# Reading a Nanobody Interface, One Edit at a Time

The target is Polymerase beta nucleotidyltransferase domain-containing protein, possibly one domain of it. The binder is a nanobody.

Target sequence: MAIDLGGGSSQYLQEELERISGIIIKNCRPEKIILFGSLAGGRAKEYSDLDLVVVMKTDMRFMDRLLFLARLTKPQVGVDFLVYTPEEFRQMMEDGNLFLKEEVVKKGVVLYDSGAAGIHGLA
Starting nanobody: QVQLQESGGGLVQAGGSLRLSCAASGYPVSGLVMGWYRQAPGKEREFVAAILRSGYLVYADSVKGRFTISRDNAKNTVYLQMNSLKPEDTAVYYCAALRPLPVPSLYWGQGTQVTVSS

This is the structural model for those sequences.
Amino acid sequence: MAIDLGGGSSQYLQEELERISGIIIKNCRPEKIILFGSLAGGRAKEYSDLDLVVVMKTDMRFMDRLLFLARLTKPQVGVDFLVYTPEEFRQMMEDGNLFLKEEVVKKGVVLYDSGAAGIHGLA
Amino acid sequence: QVQLQESGGGLVQAGGSLRLSCAASGYPVSGLVMGWYRQAPGKEREFVAAILRSGYLVYADSVKGRFTISRDNAKNTVYLQMNSLKPEDTAVYYCAALRPLPVPSLYWGQGTQVTVSS
């Protein structure tokens, strides 16, 4: 998976993003992974945080999901994970959640979508 | 490592307001995902609100528009401003902190009681 986020982002951040995304895809089989925040907008700096929305099935409580992904991926940079179930993501979009609509869907970069291009999850 | 102390709970009439505080020590709140949970008697602990390290805010649907989470990095404290309180908001409110680096860890406060009378 090659991710090019523009000329402002460091090679280090791009490699870390690819590593983290690959682990999540392999181990969690998410429906979507979306990069948002400064890196997604092309304003990234060498020390910028990674901001990821992950849509996946889970019974965990909100903060436990974030902890789980942090422990699974062992990030080498600052990372904000937001993990929603498919049902939660759909409901928030239907309800017109401004953060999700404007910062994540409109401005974000879709890194993975299990259904959008007929792409099967990699195992 | 990270210690959390909630305050500001109490008894309030429906329609009233309270502000909860969560003072953190041992780590800067700017490097943590900070959140609030609540637990009513006989129910599971449920998510209320969170502020990400980047400053993005997340709210449960049941509190959106009535509650506001905020962060004061200088005081190393997170707040939950609760307006238009309802009897169903009655619960023990817990502060939570997620430290993603270097070893991902989740920390909890002891909780503060909020009681909303009808």
């Amino acid at each position: 998976m090659a991710i090019d986020l523009g000329g402002g982002s460091s090679q280090y951040l791009q490699e870390e993003l690819e590593r983290i995304s690959g682990i999540i895809i392999k181990n969690c089989r998410p429906e979507k992974i979306i990069l948002f925040g400064s890196l997604a907008g092309g304003r990234a700096k060498e020390y910028s945080d990674l901001d990821l929305v992950v849509v996946m099935k889970t019974d965990m409580r909100f903060m436990d999901r974030l902890l789980f992904l942090a422990r699974l991926t062992k990030p080498q940079v600052g990372v904000d994970f937001l993990v929603y179930t498919p049902e939660e993501f759909r409901q928030m979009m239907e309800d017109g959640n401004l953060f999700l609509k404007e910062e994540v869907v409109k401005k974000g970069v879709v890194l993975y979508d299990s259904g959008a291009a007929g792409i099967h999850g990699l195992a | 490592q990270v210690q959390l102390q909630e305050s500001g709970g109490g008894l309030v009439q429906a329609g009233g307001s309270l502000r909860l505080s969560c003072a953190a020590s041992g780590y800067p709140v700017s490097g943590l995902v900070m959140g609030w949970y609540r637990q009513a008697p006989g129910k599971e602990r449920e998510f209320v609100a969170a502020i990400l390290r980047s400053g993005y805010l997340v709210y449960a649907d049941s509190v959106k528009g009535r509650f506001t989470i905020s962060r004061d990095n200088a005081k190393n404290t997170v707040y939950l401003q609760m307006n238009s309180l309802k009897p169903e908001d009655t619960a023990v409110y817990y502060c939570a902190a997620l430290r993603p680096l270097p070893v991902p860890s989740l920390y909890w406060g002891q909780g503060t009681q909020v009681t909303v009378s009808s």

Residues are numbered sequentially along each chain, not by an antibody scheme. Structures and verdicts alike are a prediction model's view of the interface; nothing here was measured in a lab.

The target site has two characters. One side is a largely greasy helical surface: Phe62, Met63, Leu66, Leu67 and Ala70, with Arg61 and Arg71 adding positive charge. The other is a strand-and-loop edge with acids at Asp49, Asp51 and Asp80, beside a loop running from Pro75 to Gly78.

The binder's Val33, Ala96, Leu98 and Leu106 lie on the greasy side, and its Arg53 and Ser54 meet the acids. Each mutant below is made from the incumbent, the best design so far.

## Ser105Glu

Problem: Ser105, in the binder's CDR3, only grazes target residues Leu67 and Arg71. The edit makes it glutamate. Tell me whether this mutant is predicted to gain or lose affinity for the target.

Solution: It is predicted to gain affinity, and becomes the incumbent. Glu105 forms a salt bridge with the target's Arg71. Opposite charges probably account for the gain, although Leu101 also gives up its packing on target Val77.

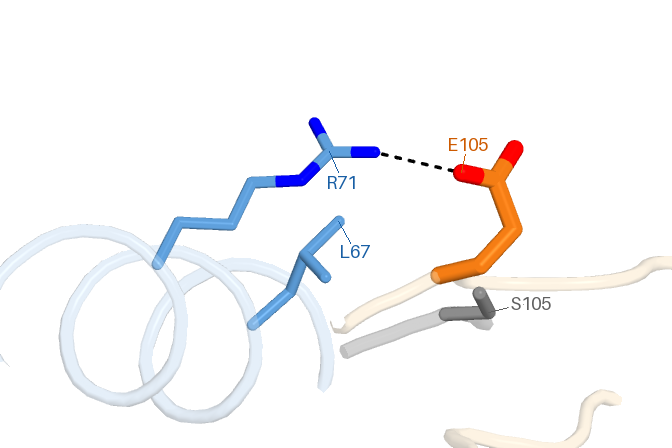
Ser105Glu, with the old side chain gray, the new one orange, and target residues Leu67 and Arg71 blue. In every panel, a dashed line is a polar contact in that particular model; the text follows the consensus of the predictions, so the two can differ.

## Gly35Thr with Ala97Gln

Problem: Two small binder residues, Gly35 in CDR1 and Ala97 in CDR3, each lightly touch the target's Met63. Both are enlarged, to threonine and glutamine. Is this mutant predicted to be a stronger binder than the incumbent?

Solution: No, weaker, so the incumbent stays. Thr35 still only brushes Met63, Gln97 holds no lasting contact, and the whole pose shifts. Val33 loses its packing on Met63, and Tyr37 its hydrogen bond to that residue's backbone. Extra bulk may be what displaces the binder, but the two edits can't be separated.

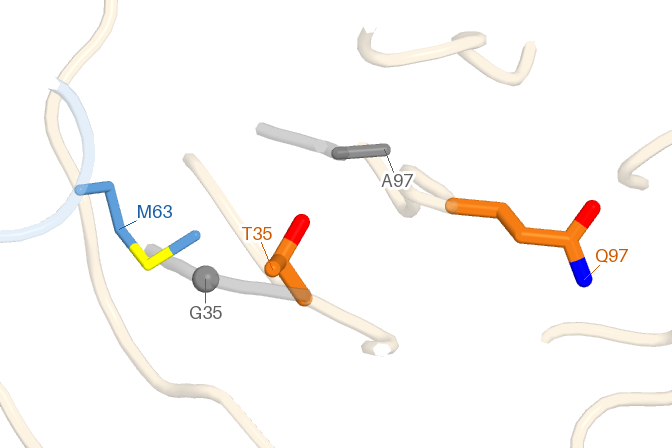
Gly35Thr and Ala97Gln beside the target's Met63.

## Leu106Gly

Problem: Leu106, in CDR3, packs against the target's Met63. The edit removes its side chain. True or false: this is predicted to cost the binder some of its binding.

Solution: True, and the predicted loss is large; the edit is dropped. Gly106 merely skims Leu67 and Arg71. Leu101 regains packing on Val77, but that doesn't compensate. The likely reason is the lost greasy contact with the helix.

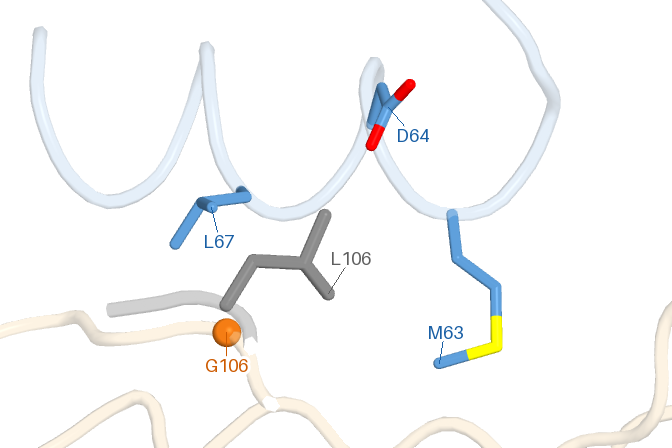
Leu106Gly, with target residues Met63, Asp64 and Leu67.

## Gly31Leu

Problem: Gly31, in CDR1, has no lasting contact with the target. The edit gives it a greasy side chain. What is your best estimate: does it strengthen, weaken or preserve predicted binding?

Solution: It preserves binding, by this estimate, and the incumbent stays. Leu31 packs on the target's Tyr47, Arg45's backbone hydrogen-bonds to Arg61, and Leu101 packs on Val77. Why these additions bring no predicted gain isn't evident from the contacts.

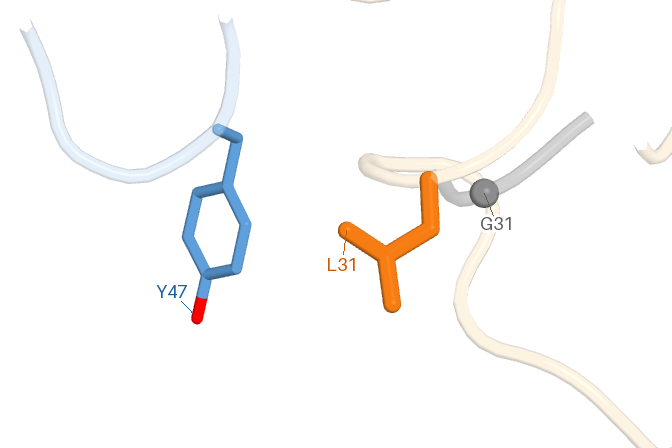
Gly31Leu beside the target's Tyr47.

## Gly35Arg

Problem: Gly35 returns, still lightly touching Met63 of the target. This time the edit is arginine, long and positively charged. Tell me whether the mutant is predicted to gain or lose affinity.

Solution: It is predicted to lose affinity, by a wide margin, and is set aside. The model can't place Arg35 reliably, so there are no new contacts to read. A large charged side chain probably suits this greasy neighborhood poorly.

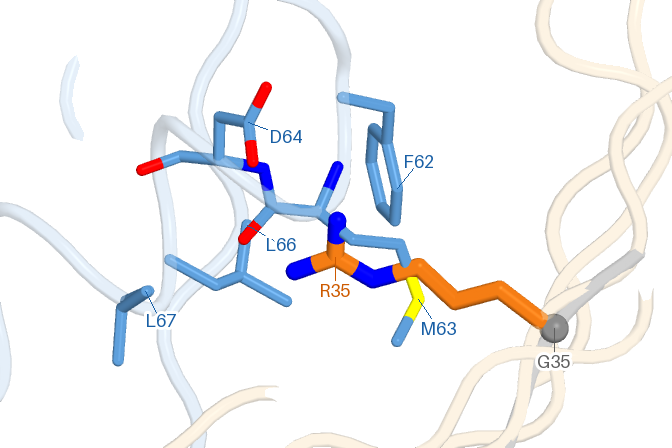
Gly35Arg laid onto the earlier design's pose, with target residues Phe62, Met63, Asp64, Leu66 and Leu67.

## Leu98Arg

Problem: Leu98, in CDR3, packs on the target's Leu66 and Leu67. The edit swaps it for arginine. Is this mutant predicted to be a stronger binder than the incumbent?

Solution: No, far weaker; the incumbent stands. Here too the model finds no dependable position for the new side chain. The probable cause is a positive charge replacing a greasy side chain between leucines.

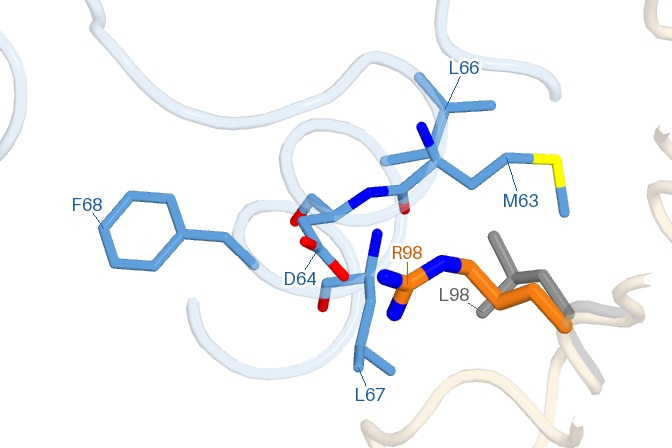
Leu98Arg laid onto the earlier design's pose, with target residues Met63, Asp64, Leu66, Leu67 and Phe68.

## Leu52Thr with Leu101Arg

Problem: Leu52, in CDR2, packs on the target's Asp80 and Leu82. Leu101, in CDR3, lightly touches Pro75, Val77 and Gly78. They become threonine and arginine. True or false: the pair is predicted to cost some binding.

Solution: False; it is predicted to gain binding, and both edits are carried forward. Thr52 keeps the same packing partners. Arg101's side chain hydrogen-bonds to the backbone of Gln76 and Val77 while packing on Val77, and Ser54 gains a hydrogen bond to Asp51. Arg101's polar reach may help, but the edits were only tried together.

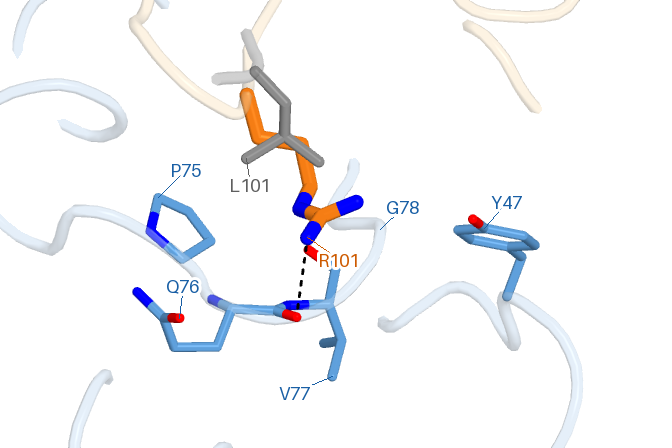
Leu101Arg, with target residues Tyr47, Pro75, Gln76, Val77 and Gly78.

## Gly31Leu, on the new incumbent

Problem: The same CDR1 edit is tried on the updated design, where Gly31 again has no lasting target contact. Does it strengthen, weaken or preserve predicted binding?

Solution: It preserves binding, by this estimate, and isn't adopted. Leu31 finds no stable partner on the target either, which fits a position at the margin of the interface.

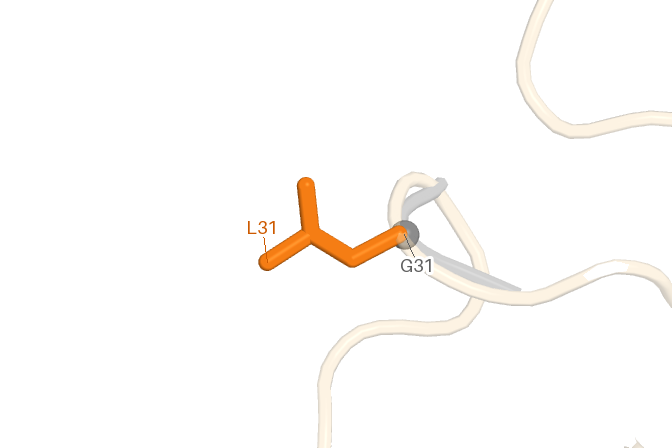
Gly31Leu, with no target residue close enough to be drawn.

## Met34Val with Leu106Val

Problem: Met34, in CDR1, grazes the target's Met63, while Leu106 packs on Met63 and Leu67. Both are trimmed to valine. Tell me whether the mutant is predicted to gain or lose affinity.

Solution: It is predicted to lose affinity, so neither edit is kept. Both valines reach the same target residues as before, but Ala96 no longer packs on Met63. Smaller side chains may fill the greasy contact less well; which edit matters more is unknown.

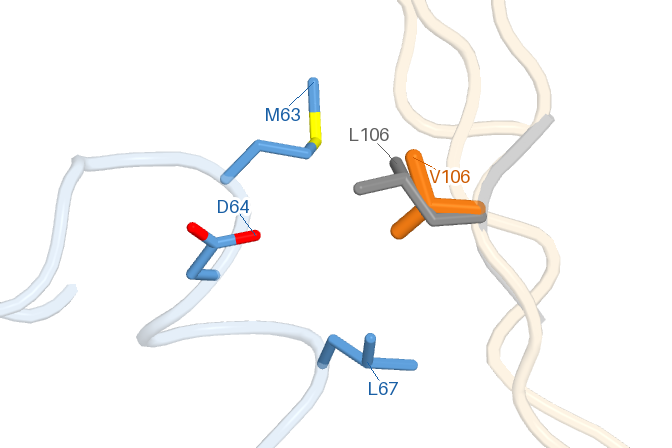
Leu106Val, with target residues Met63, Asp64 and Leu67.

## Val33Ile with Leu106Phe

Problem: Val33, in CDR1, packs on the target's Met63 and Leu66; Leu106 packs on Met63 and Leu67. Both grow, to isoleucine and phenylalanine. Is this mutant predicted to be stronger than the incumbent?

Solution: No, much weaker, and it is discarded. Ile33 keeps Leu66 but loses Met63, Phe106 keeps both partners, and Pro104's backbone loses its hydrogen bond to Arg71. Added size may strain a close fit, though the pair doesn't show where.

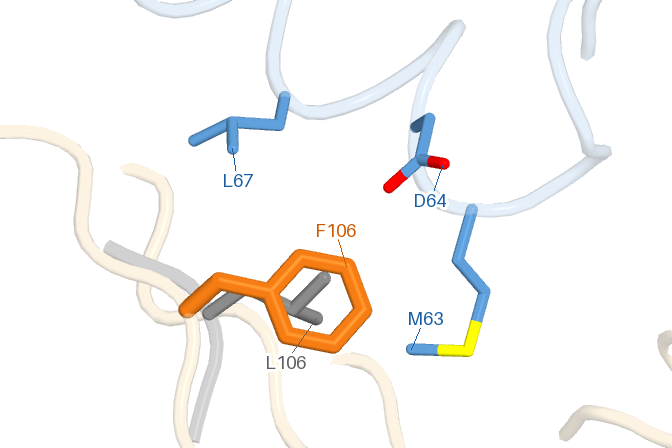
Leu106Phe, with target residues Met63, Asp64 and Leu67.

## Tyr56Gly

Problem: Tyr56, in CDR2, packs on the target's Phe36 and Phe99. The edit strips away its ring. True or false: this is predicted to cost some binding.

Solution: True, with a large predicted loss; Tyr56 stays. Gly56 just grazes Phe99, and Ser54 loses its hydrogen bond to Asp51. The missing aromatic contact with two phenylalanines is the likely reason.

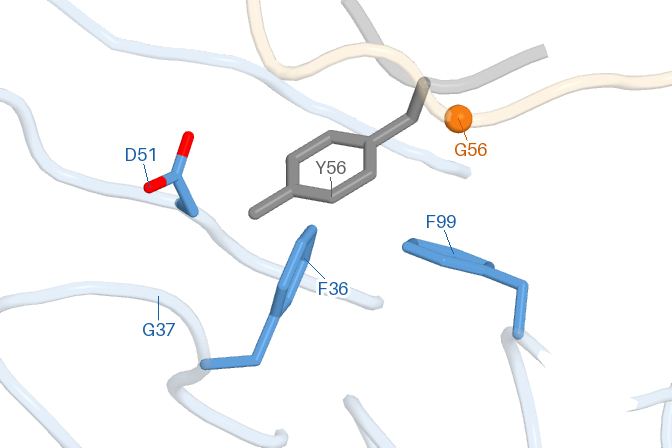
Tyr56Gly, with target residues Phe36, Gly37, Asp51 and Phe99.

## Ser54Tyr

Problem: Ser54, in CDR2, hydrogen-bonds to the target's Asp49, Asp51 and Asp80, and its backbone also bonds to Asp80. The edit puts a large ring there. Does it strengthen, weaken or preserve predicted binding?

Solution: It weakens binding severely, by this estimate, and is rejected. Tyr54 only skims Asp51 and Asp80, and neighboring Arg53 loses its backbone hydrogen bond to Asp80. Tyrosine is probably too bulky for a spot that serine fits.

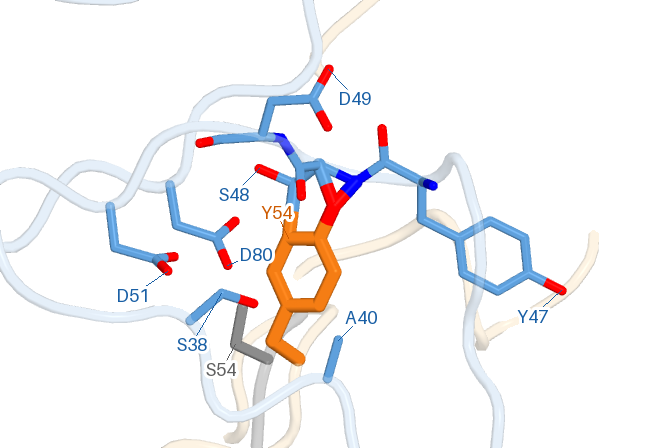
Ser54Tyr, with target residues Ser38, Ala40, Tyr47, Ser48, Asp49, Asp51 and Asp80.

## Arg53His with Arg101Phe

Problem: Arg53, in CDR2, forms salt bridges with the target's Asp49 and Asp80. Arg101 hydrogen-bonds to the backbone of Gln76 and Val77. They become histidine and phenylalanine. Tell me whether affinity is predicted to rise or fall.

Solution: It is predicted to fall, and both arginines remain. His53 keeps a hydrogen bond to Asp80 but no salt bridge; Phe101 packs on Pro75, Gln76 and Val77 without hydrogen bonds. Lost charge and polar contacts plausibly matter, in shares that can't be assigned.

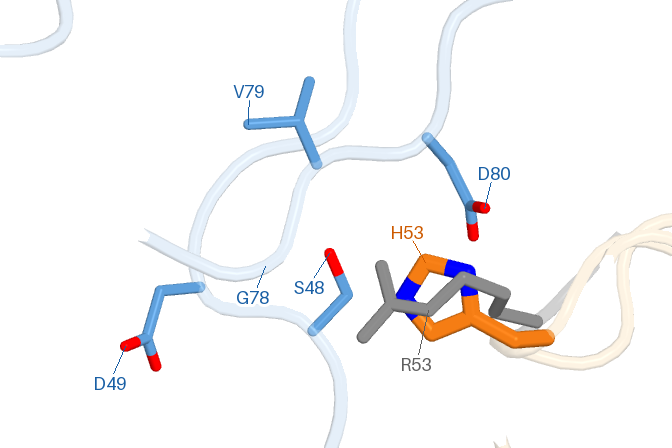
Arg53His, with target residues Ser48, Asp49, Gly78, Val79 and Asp80.

## Leu106Phe

Problem: Phenylalanine returns at position 106, now alone. Leu106 packs on the target's Met63 and Leu67. Is this mutant predicted to be stronger than the incumbent?

Solution: No, weaker, so Leu106 stays. Phe106 packs on the same two residues, so the contacts don't explain the drop; the ring's size or shape may suit the site less well. The loss is smaller than when Val33Ile came along.

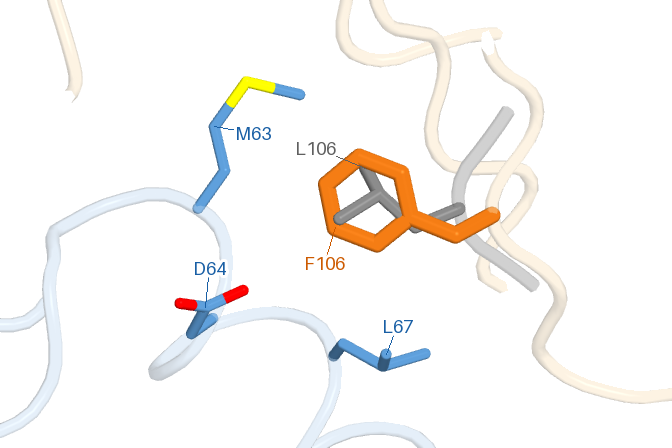
Leu106Phe alone, with target residues Met63, Asp64 and Leu67.

## Pro100Val

Problem: Pro100, in CDR3, lightly touches the target's Ala70, Pro75 and Val79. The edit makes it valine. True or false: this is predicted to cost some binding.

Solution: False; it is predicted to gain binding, and becomes part of the incumbent. Val100 packs firmly on Ala70 and Pro75, a greasy match that probably explains the gain.

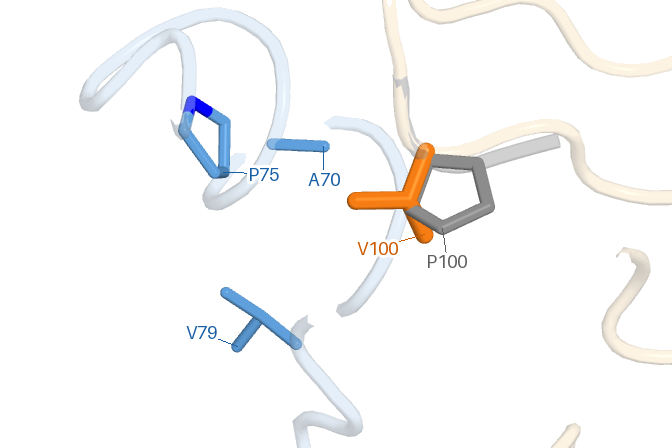
Pro100Val, with target residues Ala70, Pro75 and Val79.

## Val33Asn

Problem: Val33 packs on the target's Met63. The edit makes it polar at similar size. Does it strengthen, weaken or preserve predicted binding?

Solution: It weakens binding, by this estimate, and Val33 is retained. Asn33 merely brushes Met63, Leu66 and Asp80. Arg53 gains a salt bridge with Asp80 but loses its backbone hydrogen bond there. A polar group probably suits the greasy helix less well.

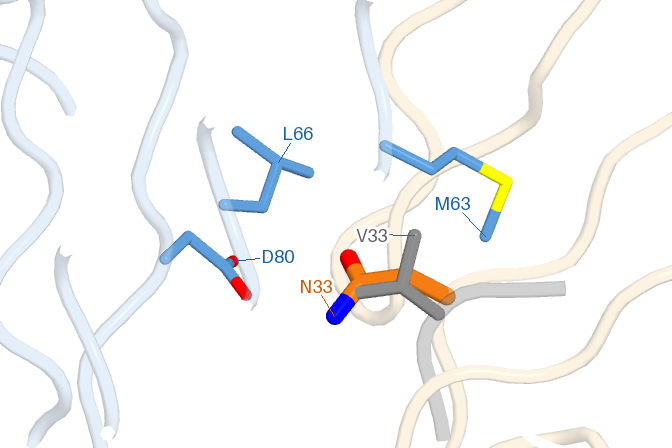
Val33Asn, with target residues Met63, Leu66 and Asp80.

## Pro104Asp with Leu106Asp

Problem: Pro104, in CDR3, packs on the target's Ala70 and Arg71, and its backbone hydrogen-bonds to Arg71. Leu106 packs on Met63 and Leu67. Both become aspartate. Tell me whether affinity is predicted to rise or fall.

Solution: It is predicted to fall steeply, and neither edit is kept. The model can't position either aspartate with confidence. Trading greasy contacts for negative charge is the likely problem, though the edits aren't separated.

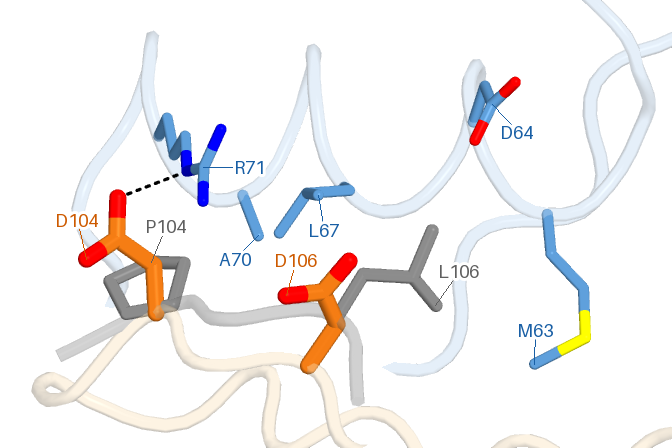
Pro104Asp and Leu106Asp, with target residues Met63, Asp64, Leu67, Ala70 and Arg71.

## Val100Leu

Problem: Val100 packs on the target's Ala70 and Pro75. The edit lengthens it to leucine. Is this mutant predicted to be stronger than the incumbent?

Solution: No, equivalent, so valine stays. Leu100 packs on Leu66, Ala70 and Val79, while Arg101 loses its packing on Gln76. Those changes may offset each other.

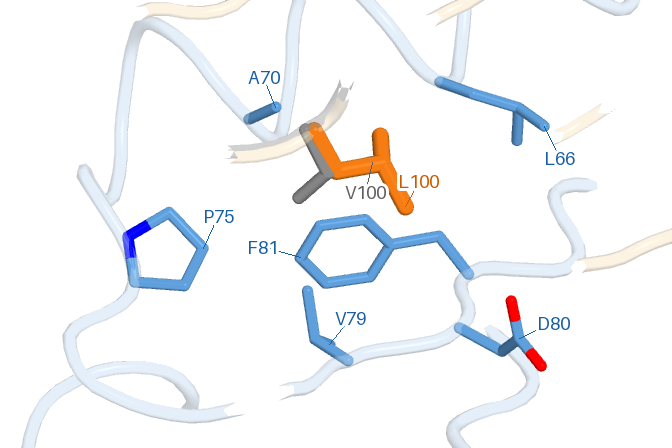
Val100Leu, with target residues Leu66, Ala70, Pro75, Val79, Asp80 and Phe81.

## The final design

The overall best carries Ser105Glu, Leu52Thr, Leu101Arg and Pro100Val. It is predicted to bind far better than the starting nanobody, with a confidently modelled interface.

Final nanobody: QVQLQESGGGLVQAGGSLRLSCAASGYPVSGLVMGWYRQAPGKEREFVAAITRSGYLVYADSVKGRFTISRDNAKNTVYLQMNSLKPEDTAVYYCAALRVRPVPELYWGQGTQVTVSS

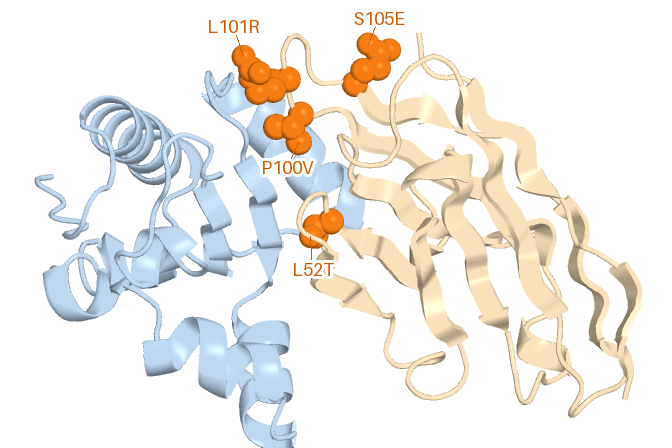
The whole final complex, target pale blue and binder pale orange, with side chains that differ from the start as orange spheres.

## What this target wants from a binder

The predictions favor greasy side chains against the helix: valine at 33, leucine at 98 and leucine at 106. At 106, glycine and phenylalanine each do worse alone, and valine and aspartate do worse in pairs. Position 100 accepts valine or leucine equally. Keep 35 small: arginine there is very costly, and threonine fared worse alongside a second edit.

Across the acidic edge, serine at 54 and tyrosine at 56 look important. Arginine at 53 fits the nearby acids, though its replacement was only tested in a pair. Near Arg71, glutamate at 105 is favored. Arginine at 101 looks promising beside the Gln76–Val77 backbone, but it arrived with threonine at 52, so its own share is open.

Avoid charge facing the leucines, bulk at 54, and lost aromatic contact at 56. Position 31 offers little: leucine there changed nothing twice.